Side-chain substitutions in a minibinder for an ADP-ribose-binding protein

The target is a bacterial ADP-ribose-binding protein: MNETPGNIWDHLGTAIICITTNGHLTKKGEAVLGRGCARQARERFPDLPARLGAVLSEGGNHVHVIGEGLVSFPVEESPWANPDLRLIRRSAEELRALADREGWTRVIVPRPGCGGGGLAWQDVRPLLADILDDRFTVITAP

The starting minibinder has 63 residues: LHFEFSENITEEQARQVVGYIQEFRRAQRSGLKPSPELDELLRKIFQSYAENQVFFDLLSKAQ

Folding the sequences together gives this model.
Amino acid sequence: MNETPGNIWDHLGTAIICITTNGHLTKKGEAVLGRGCARQARERFPDLPARLGAVLSEGGNHVHVIGEGLVSFPVEESPWANPDLRLIRRSAEELRALADREGWTRVIVPRPGCGGGGLAWQDVRPLLADILDDRFTVITAP
Amino acid sequence: LHFEFSENITEEQARQVVGYIQEFRRAQRSGLKPSPELDELLRKIFQSYAENQVFFDLLSKAQ
């Protein structure tokens, strides 16, 4: 597992980009992409709340391919809940399995639950490093 | 628990929402289930403002 400072969006079109997400569905069946890289993804792809909402409705709060080279990485059950280390571990396992099935060789992951979620990277890092290999790069904003 | 729903959400209302989020999160960190009333209020708030970019911008500023 590699780590580097940078902007995840510089890799759009050349790597799979994970965005950290929650499991909340609105009454319209849309996801809430309200902050951090999730908001940035919504700003770039305005139909993304509907696309993520559809796969959440069918498959639950799991890792999903959501188009545009983007993959959802669940960190919390709702926008107002704390990030959940058990959920983050499960999301890393699902991401690894998905990358194996799809043959992905370059996958970008933001630090899950560490921004507005308030988790310390030193607590999250070992969970990811145990599961993710050299195909995966964790990128942090400087 | 009280929240006045309006089309023109204010910075004061955003700070109130952040306060409710922090209360929910504090309960979870303490190993307690957050109050069902608080969960339902936050659910209604996020339903009402799900497409409101000003709401999310104000929450970000207030955090």
């Amino acid at each position: 597992m590699n780590e580097t400072p940078g902007n995840i969006w510089d890799h759009l079109g050349t790597a799979i980009i994970c965005i950290t997400t929650n499991g909340h569905l609105t009454k319209k069946g849309e996801a809430v992409l309200g902050r951090g890289c999730a908001r940035q993804a919504r700003e770039r792809f305005p139909d993304l709340p509907a696309r993520l909402g559809a796969v959440l409705s069918e498959g639950g709060n799991h890792v999903h391919v959501i188009g545009e080279g983007l993959v959802s990485f669940p960190v919390e059950e709702s926008p107002w809940a704390n990030p959940d280390l058990r959920l983050i571990r499960r999301s890393a396992e699902e991401l690894r399995a998905l990358a194996d099935r799809e043959g992905w060789t370059r996958v970008i992951v933001p630090r899950p639950g560490c921004g507005g979620g308030g988790l310390a990277w030193q607590d999250v890092r070992p969970l990811l490093a145990d599961i993710l290999d050299d195909r995966f790069t964790v990128i942090t904003a400087p | 628990l009280h929240f006045e729903f309006s089309e023109n959400i204010t910075e004061e209302q955003a700070r109130q929402v952040v306060g409710y989020i922090q209360e929910f999160r504090r309960a979870q960190r303490s190993g307690l289930k957050p109050s069902p009333e608080l969960d339902e209020l936050l659910r209604k708030i996020f339903q009402s403002y799900a497409e409101n970019q000003v709401f999310f911008d104000l929450l970000s500023k207030a955090q």

All structures and binding outcomes here are computed predictions, with no experimental measurements behind them.

What does F24Y do in the binder's first helix? Predicted binding is about the same. Both rings rest against the target's W80 and A81, and the added hydroxyl finds no partner. The starting design remains the running best.

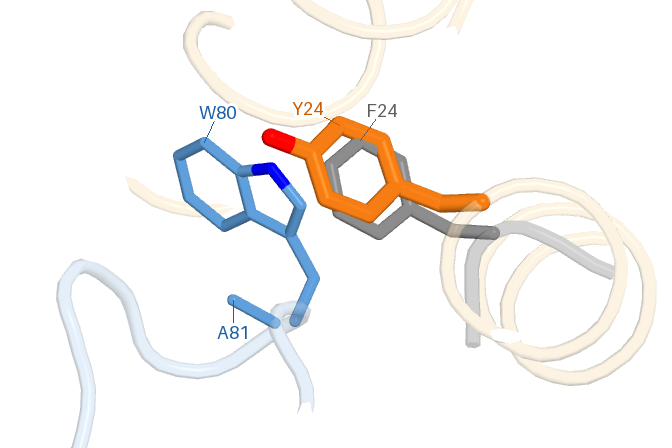
F24Y beside target W80 and A81, with the old side chain in gray, the new one in orange and target residues in blue. Each close-up shows one of several predicted models, with close polar atoms joined by dashes; the text goes by what most predictions agree on, which may be fewer bonds.

How does L42P fare in the second helix? This mutant is a poorer predicted binder. Proline still touches target W80, but the binder's R25 loses two hydrogen bonds to the target backbone as nearby contacts rearrange. Proline lacks a backbone NH and may distort the helix.

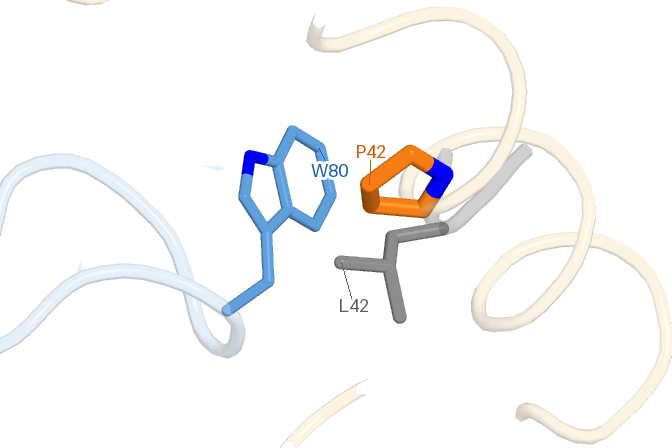
L42P beside target W80.

What about Q53N, in the third helix? It is predicted to strengthen binding greatly, and the mutant becomes the running best. Glutamine lies against target R39 and hydrogen bonds to target R42. Asparagine, one carbon shorter, hydrogen bonds to both. Its amide may fit these arginines better, enough to outweigh a lost salt bridge between binder E51 and target K28.

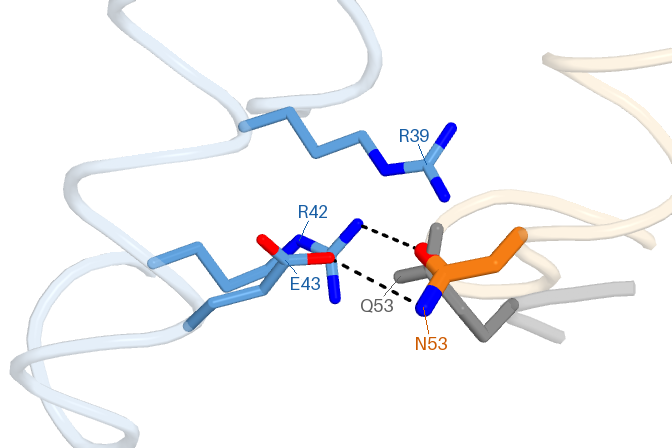
Q53N with target R39, R42 and E43.

With N53 in place, what does Q47Y do in the second helix? It gives a better predicted binder and is carried forward. Tyrosine keeps glutamine's contacts with target T26 and K27, while its backbone hydrogen bonds to target H24 and K27. The binder's F46, A50 and E51 also gain contacts, so the benefit may come from a closer fit of the whole stretch.

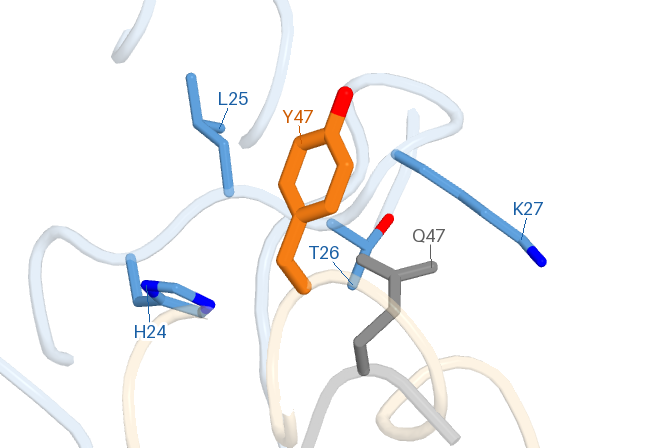
Q47Y with target H24, L25, T26 and K27.

How does the first helix respond to R25G? The substitution is computed to be highly unfavorable. Arginine lies along target W80 and N82 and hydrogen bonds to the backbone of P79 and W80. Glycine retains only a backbone hydrogen bond to N82, and its flexibility may also loosen the helix.

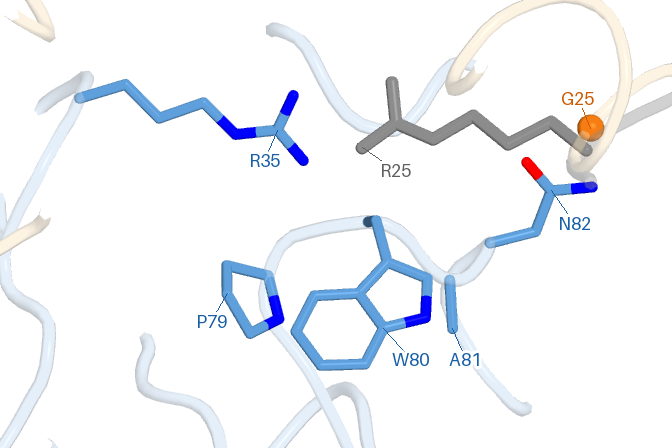
R25G with target R35 and P79 through N82.

What comes of D39I+L42M+E51Q, in the second helix and the following loop? The mutant is a much poorer predicted binder. Isoleucine loses aspartate's hydrogen bond to target W80, while methionine still touches that residue. Glutamine cannot make the salt bridge to target K28 that E51 has regained in the running best. Either loss could matter, but the three effects cannot be separated.

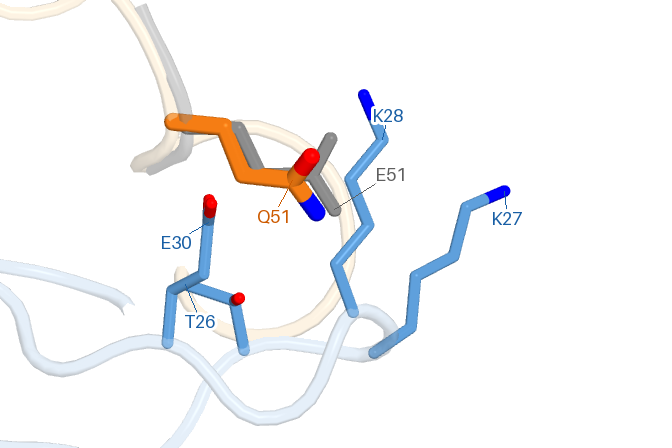
E51Q with target T26, K27, K28 and E30.

What does L42W do in the second helix? It is predicted to weaken binding sharply. Leucine sits against target W80, whereas the mutant yields no reliable model of the complex. A second bulky indole may not fit here, though there are no new contacts to confirm that.

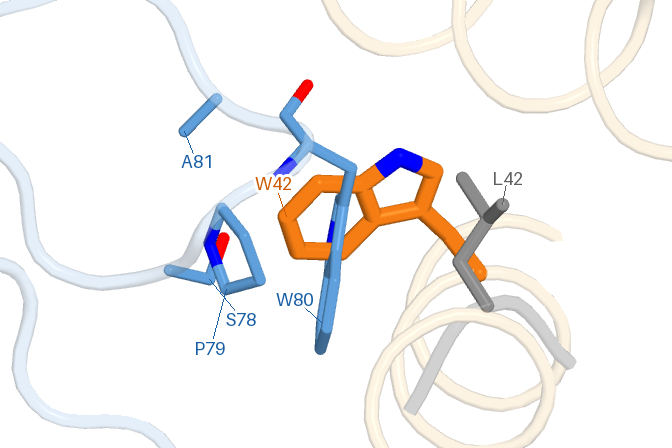
L42W laid onto the earlier design's pose, with target S78, P79, W80 and A81.

Back in the first helix, how does R25E fare? This is a far poorer predicted binder. Arginine sits near the target's R35, so reversing the charge removes a possible repulsion. But glutamate keeps only the contacts with target N82, giving up those with P79 and W80. These seem to be worth more than any electrostatic relief.

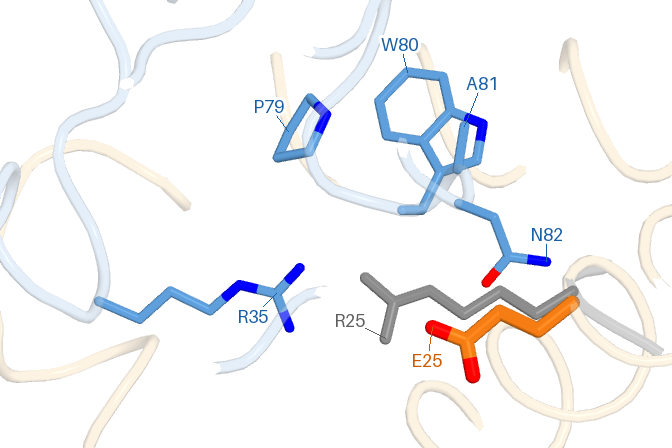
R25E with target R35 and P79 through N82.

And R25N at the same position? It is computed to be strongly unfavorable. Asparagine hydrogen bonds to the backbone of target W80 and N82, but no longer bonds to P79 or lies against W80. Together with glycine and glutamate, this suggests that the site needs arginine's combination of reach and hydrogen bond donors.

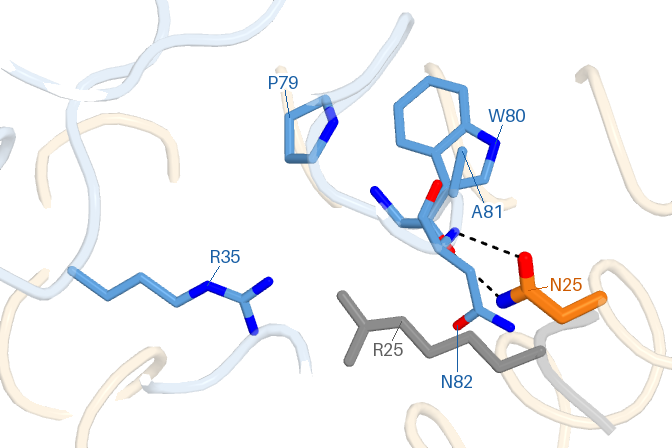
R25N with target R35 and P79 through N82.

What happens with Q28L+L42F+F56H, one substitution in each helix? The set is predicted to weaken binding greatly, and the mutant cannot be placed on the target with confidence. In the running best, Q28 hydrogen bonds to target N82, L42 touches target W80, and F56 covers target V32, G34 and R42. All three sites change at once, so the cause remains open.

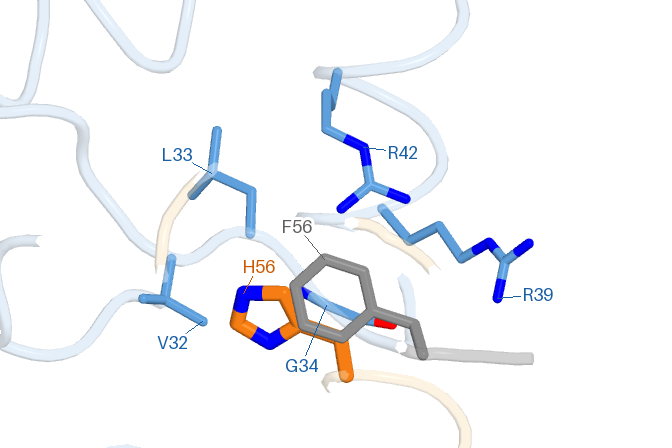
F56H laid onto the earlier design's pose, with target V32, L33, G34, R39 and R42.

How about R25W+Q28T+F46Y, across the first two helices? The result is a much poorer predicted binder, with no dependable bound structure. The three original residues all engage the target loop from P79 to N82. Replacing R25 is costly in the single mutants and may contribute here, but no substitution is isolated.

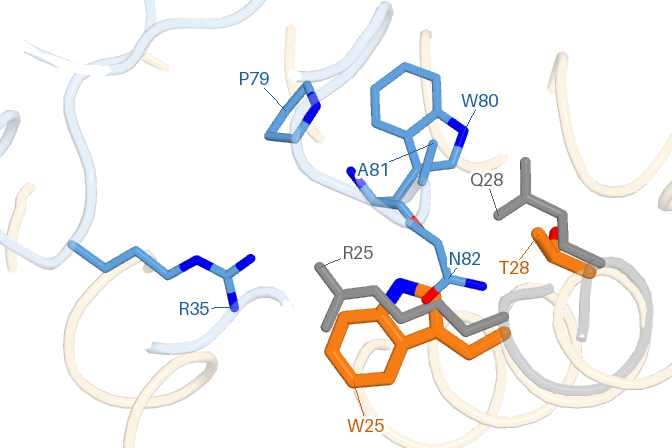
R25W+Q28T laid onto the earlier design's pose, with target R35 and P79 through N82.

What does S48Y do in the second helix? It is computed to be roughly neutral and is not kept. Serine only grazes target K27, while tyrosine settles against it, and the binder's E51 loses contact with target T26. More contact at one position need not improve the interface as a whole.

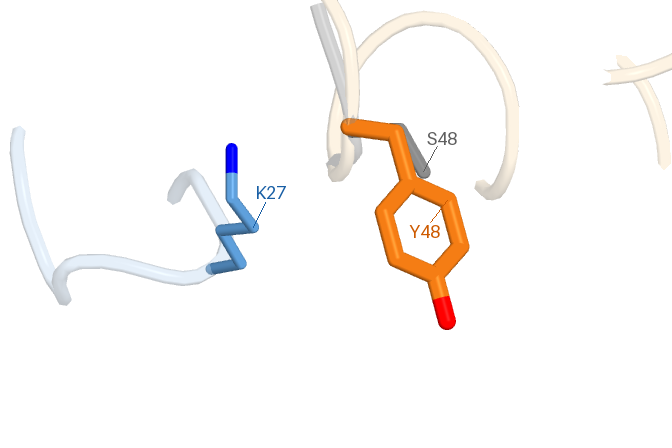
S48Y beside target K27.

One residue earlier, what is the effect of Y47L? It is predicted to weaken binding substantially. Leucine touches target H24, T26 and K27, but the backbone hydrogen bonds to H24 and K27 disappear. Since both glutamine and tyrosine support hydrogen bonding to this loop, packing alone may be insufficient.

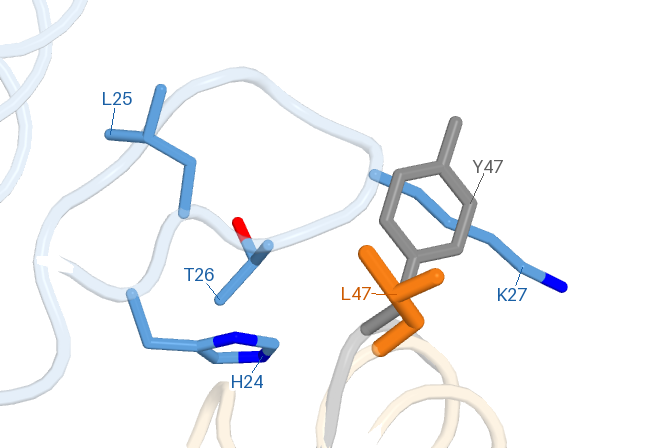
Y47L with target H24, L25, T26 and K27.

How does D57V fare in the third helix? The mutant is a far poorer predicted binder, and its position on the target is uncertain. Aspartate forms a salt bridge with target R39, which valine cannot do. Losing that charge pair is a plausible cause, and valine's modest helix propensity may add to it.

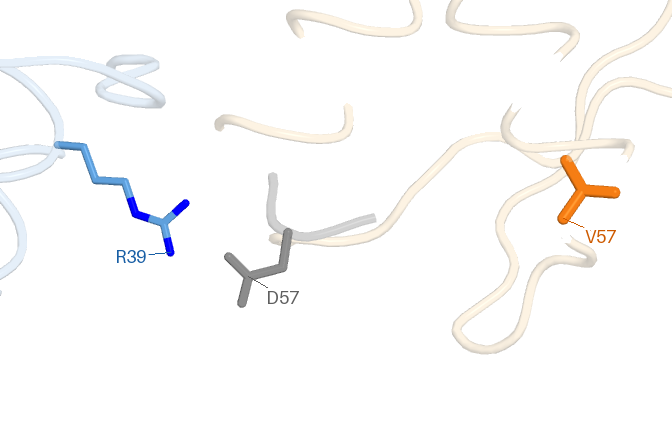
D57V laid onto the earlier design's pose, with target R39.

What does F46Y do by itself in the second helix? It is computed to be very unfavorable. Either ring contacts target H24, P79 and W80, so the local contacts do not explain the result. Elsewhere, binder Y47 loses its hydrogen bond to target H24, and E51 its salt bridge to target K28. Making room for the hydroxyl may shift these neighbors.

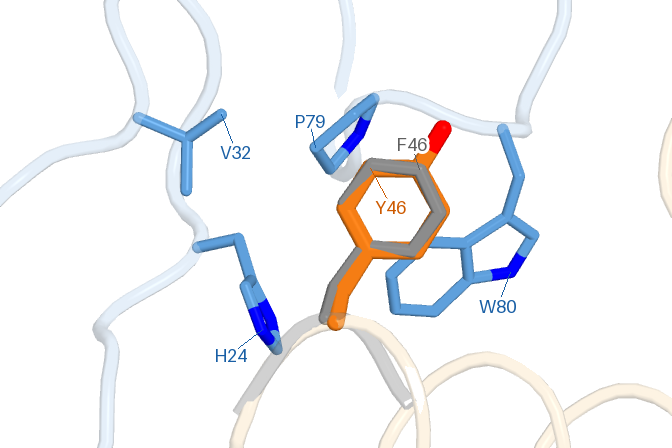
F46Y with target H24, V32, P79 and W80.

And R43L, a turn earlier in that helix? This substitution is predicted to weaken binding markedly. Leucine touches target W80 as arginine does, and some new packing appears elsewhere, but binder Y47 loses its backbone hydrogen bonds to target H24 and K27. The cost may therefore be indirect, through the way the helix sits.

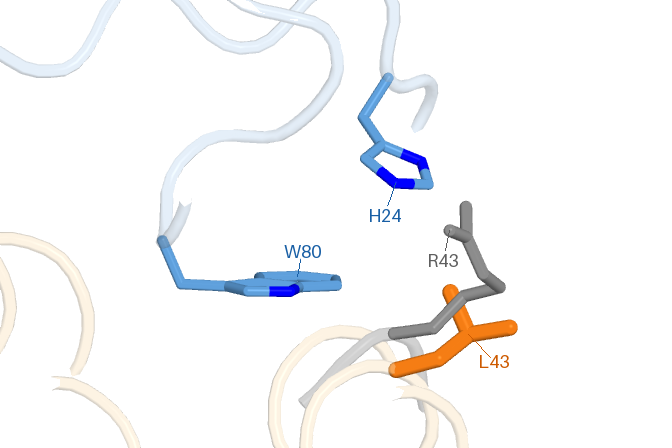
R43L with target H24 and W80.

What follows from E51T+F56W+D57E, in the third helix and the loop before it? The mutant is a much poorer predicted binder. Threonine loses the salt bridge to target K28, and tryptophan keeps target V32 and G34 but not R42. Glutamate, despite sharing aspartate's charge, only brushes target R39. Salt bridges depend on geometry too, although the blame cannot be assigned to any one change.

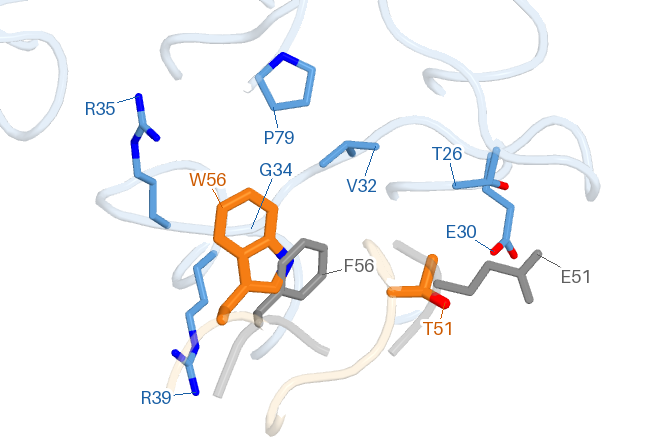
F56W+E51T with target T26, E30, V32, G34, R35, R39 and P79.

How does the second helix take D39Y+R43Q+F46Y? The combination is computed to be highly unfavorable. All three new side chains touch target W80, but aspartate's hydrogen bond to it is gone. F46Y is already costly alone, so this says little about the other two substitutions.

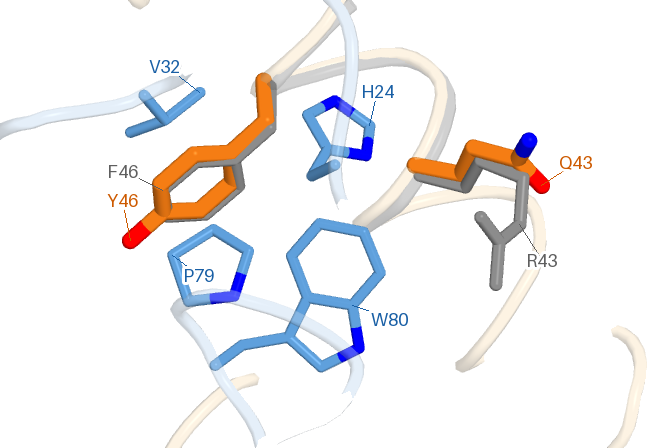
F46Y+R43Q with target H24, V32, P79 and W80.

What about K44E+Y47N+S60D, across the second and third helices? This mutant is a better predicted binder and becomes the running best. Position 44 makes no lasting target contact before or after. Asparagine gives up tyrosine's packing but hydrogen bonds to target H24, as the binder's R43 now does too. Where serine had no stable partner, D60 forms a salt bridge with target R35. Added negative charge plausibly suits this basic surface, but none of the substitutions is tested alone.

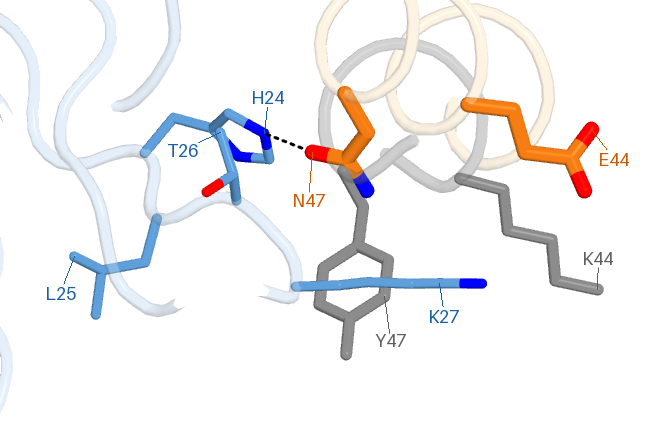
Y47N+K44E with target H24, L25, T26 and K27.

The best design overall carries K44E+Q47N+Q53N+S60D relative to the start and is a far better predicted binder, with a confidently modelled interface: LHFEFSENITEEQARQVVGYIQEFRRAQRSGLKPSPELDELLREIFNSYAENNVFFDLLDKAQ

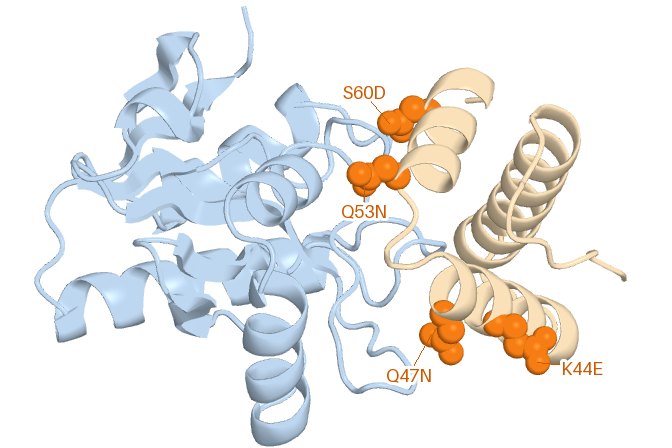
The final complex, with the target in pale blue, the binder in pale orange and side chains that differ from the start as orange spheres.

The predictions favor a binder that surrounds the target's W80 and hydrogen bonds to the loop carrying it. The binder's I21, F24, L42 and F46 supply hydrophobic packing, joined by the long side chain of R43, while R25, Q28, R29 and D39 supply hydrogen bonds. Position 47 does well with tyrosine or, in combination, asparagine, both of which keep a hydrogen bond to target H24. Facing the target's R35, R39 and R42, the favored third helix has short polar and acidic side chains around F56: asparagine at 53, aspartate at 57 and, less certainly, aspartate at 60.

The predictions argue against shortening the binder's R25, putting proline or tryptophan at 42, and using aliphatic side chains at 43, 47 or 57. They also treat similar rings differently: position 24 tolerates tyrosine, while position 46 favors phenylalanine.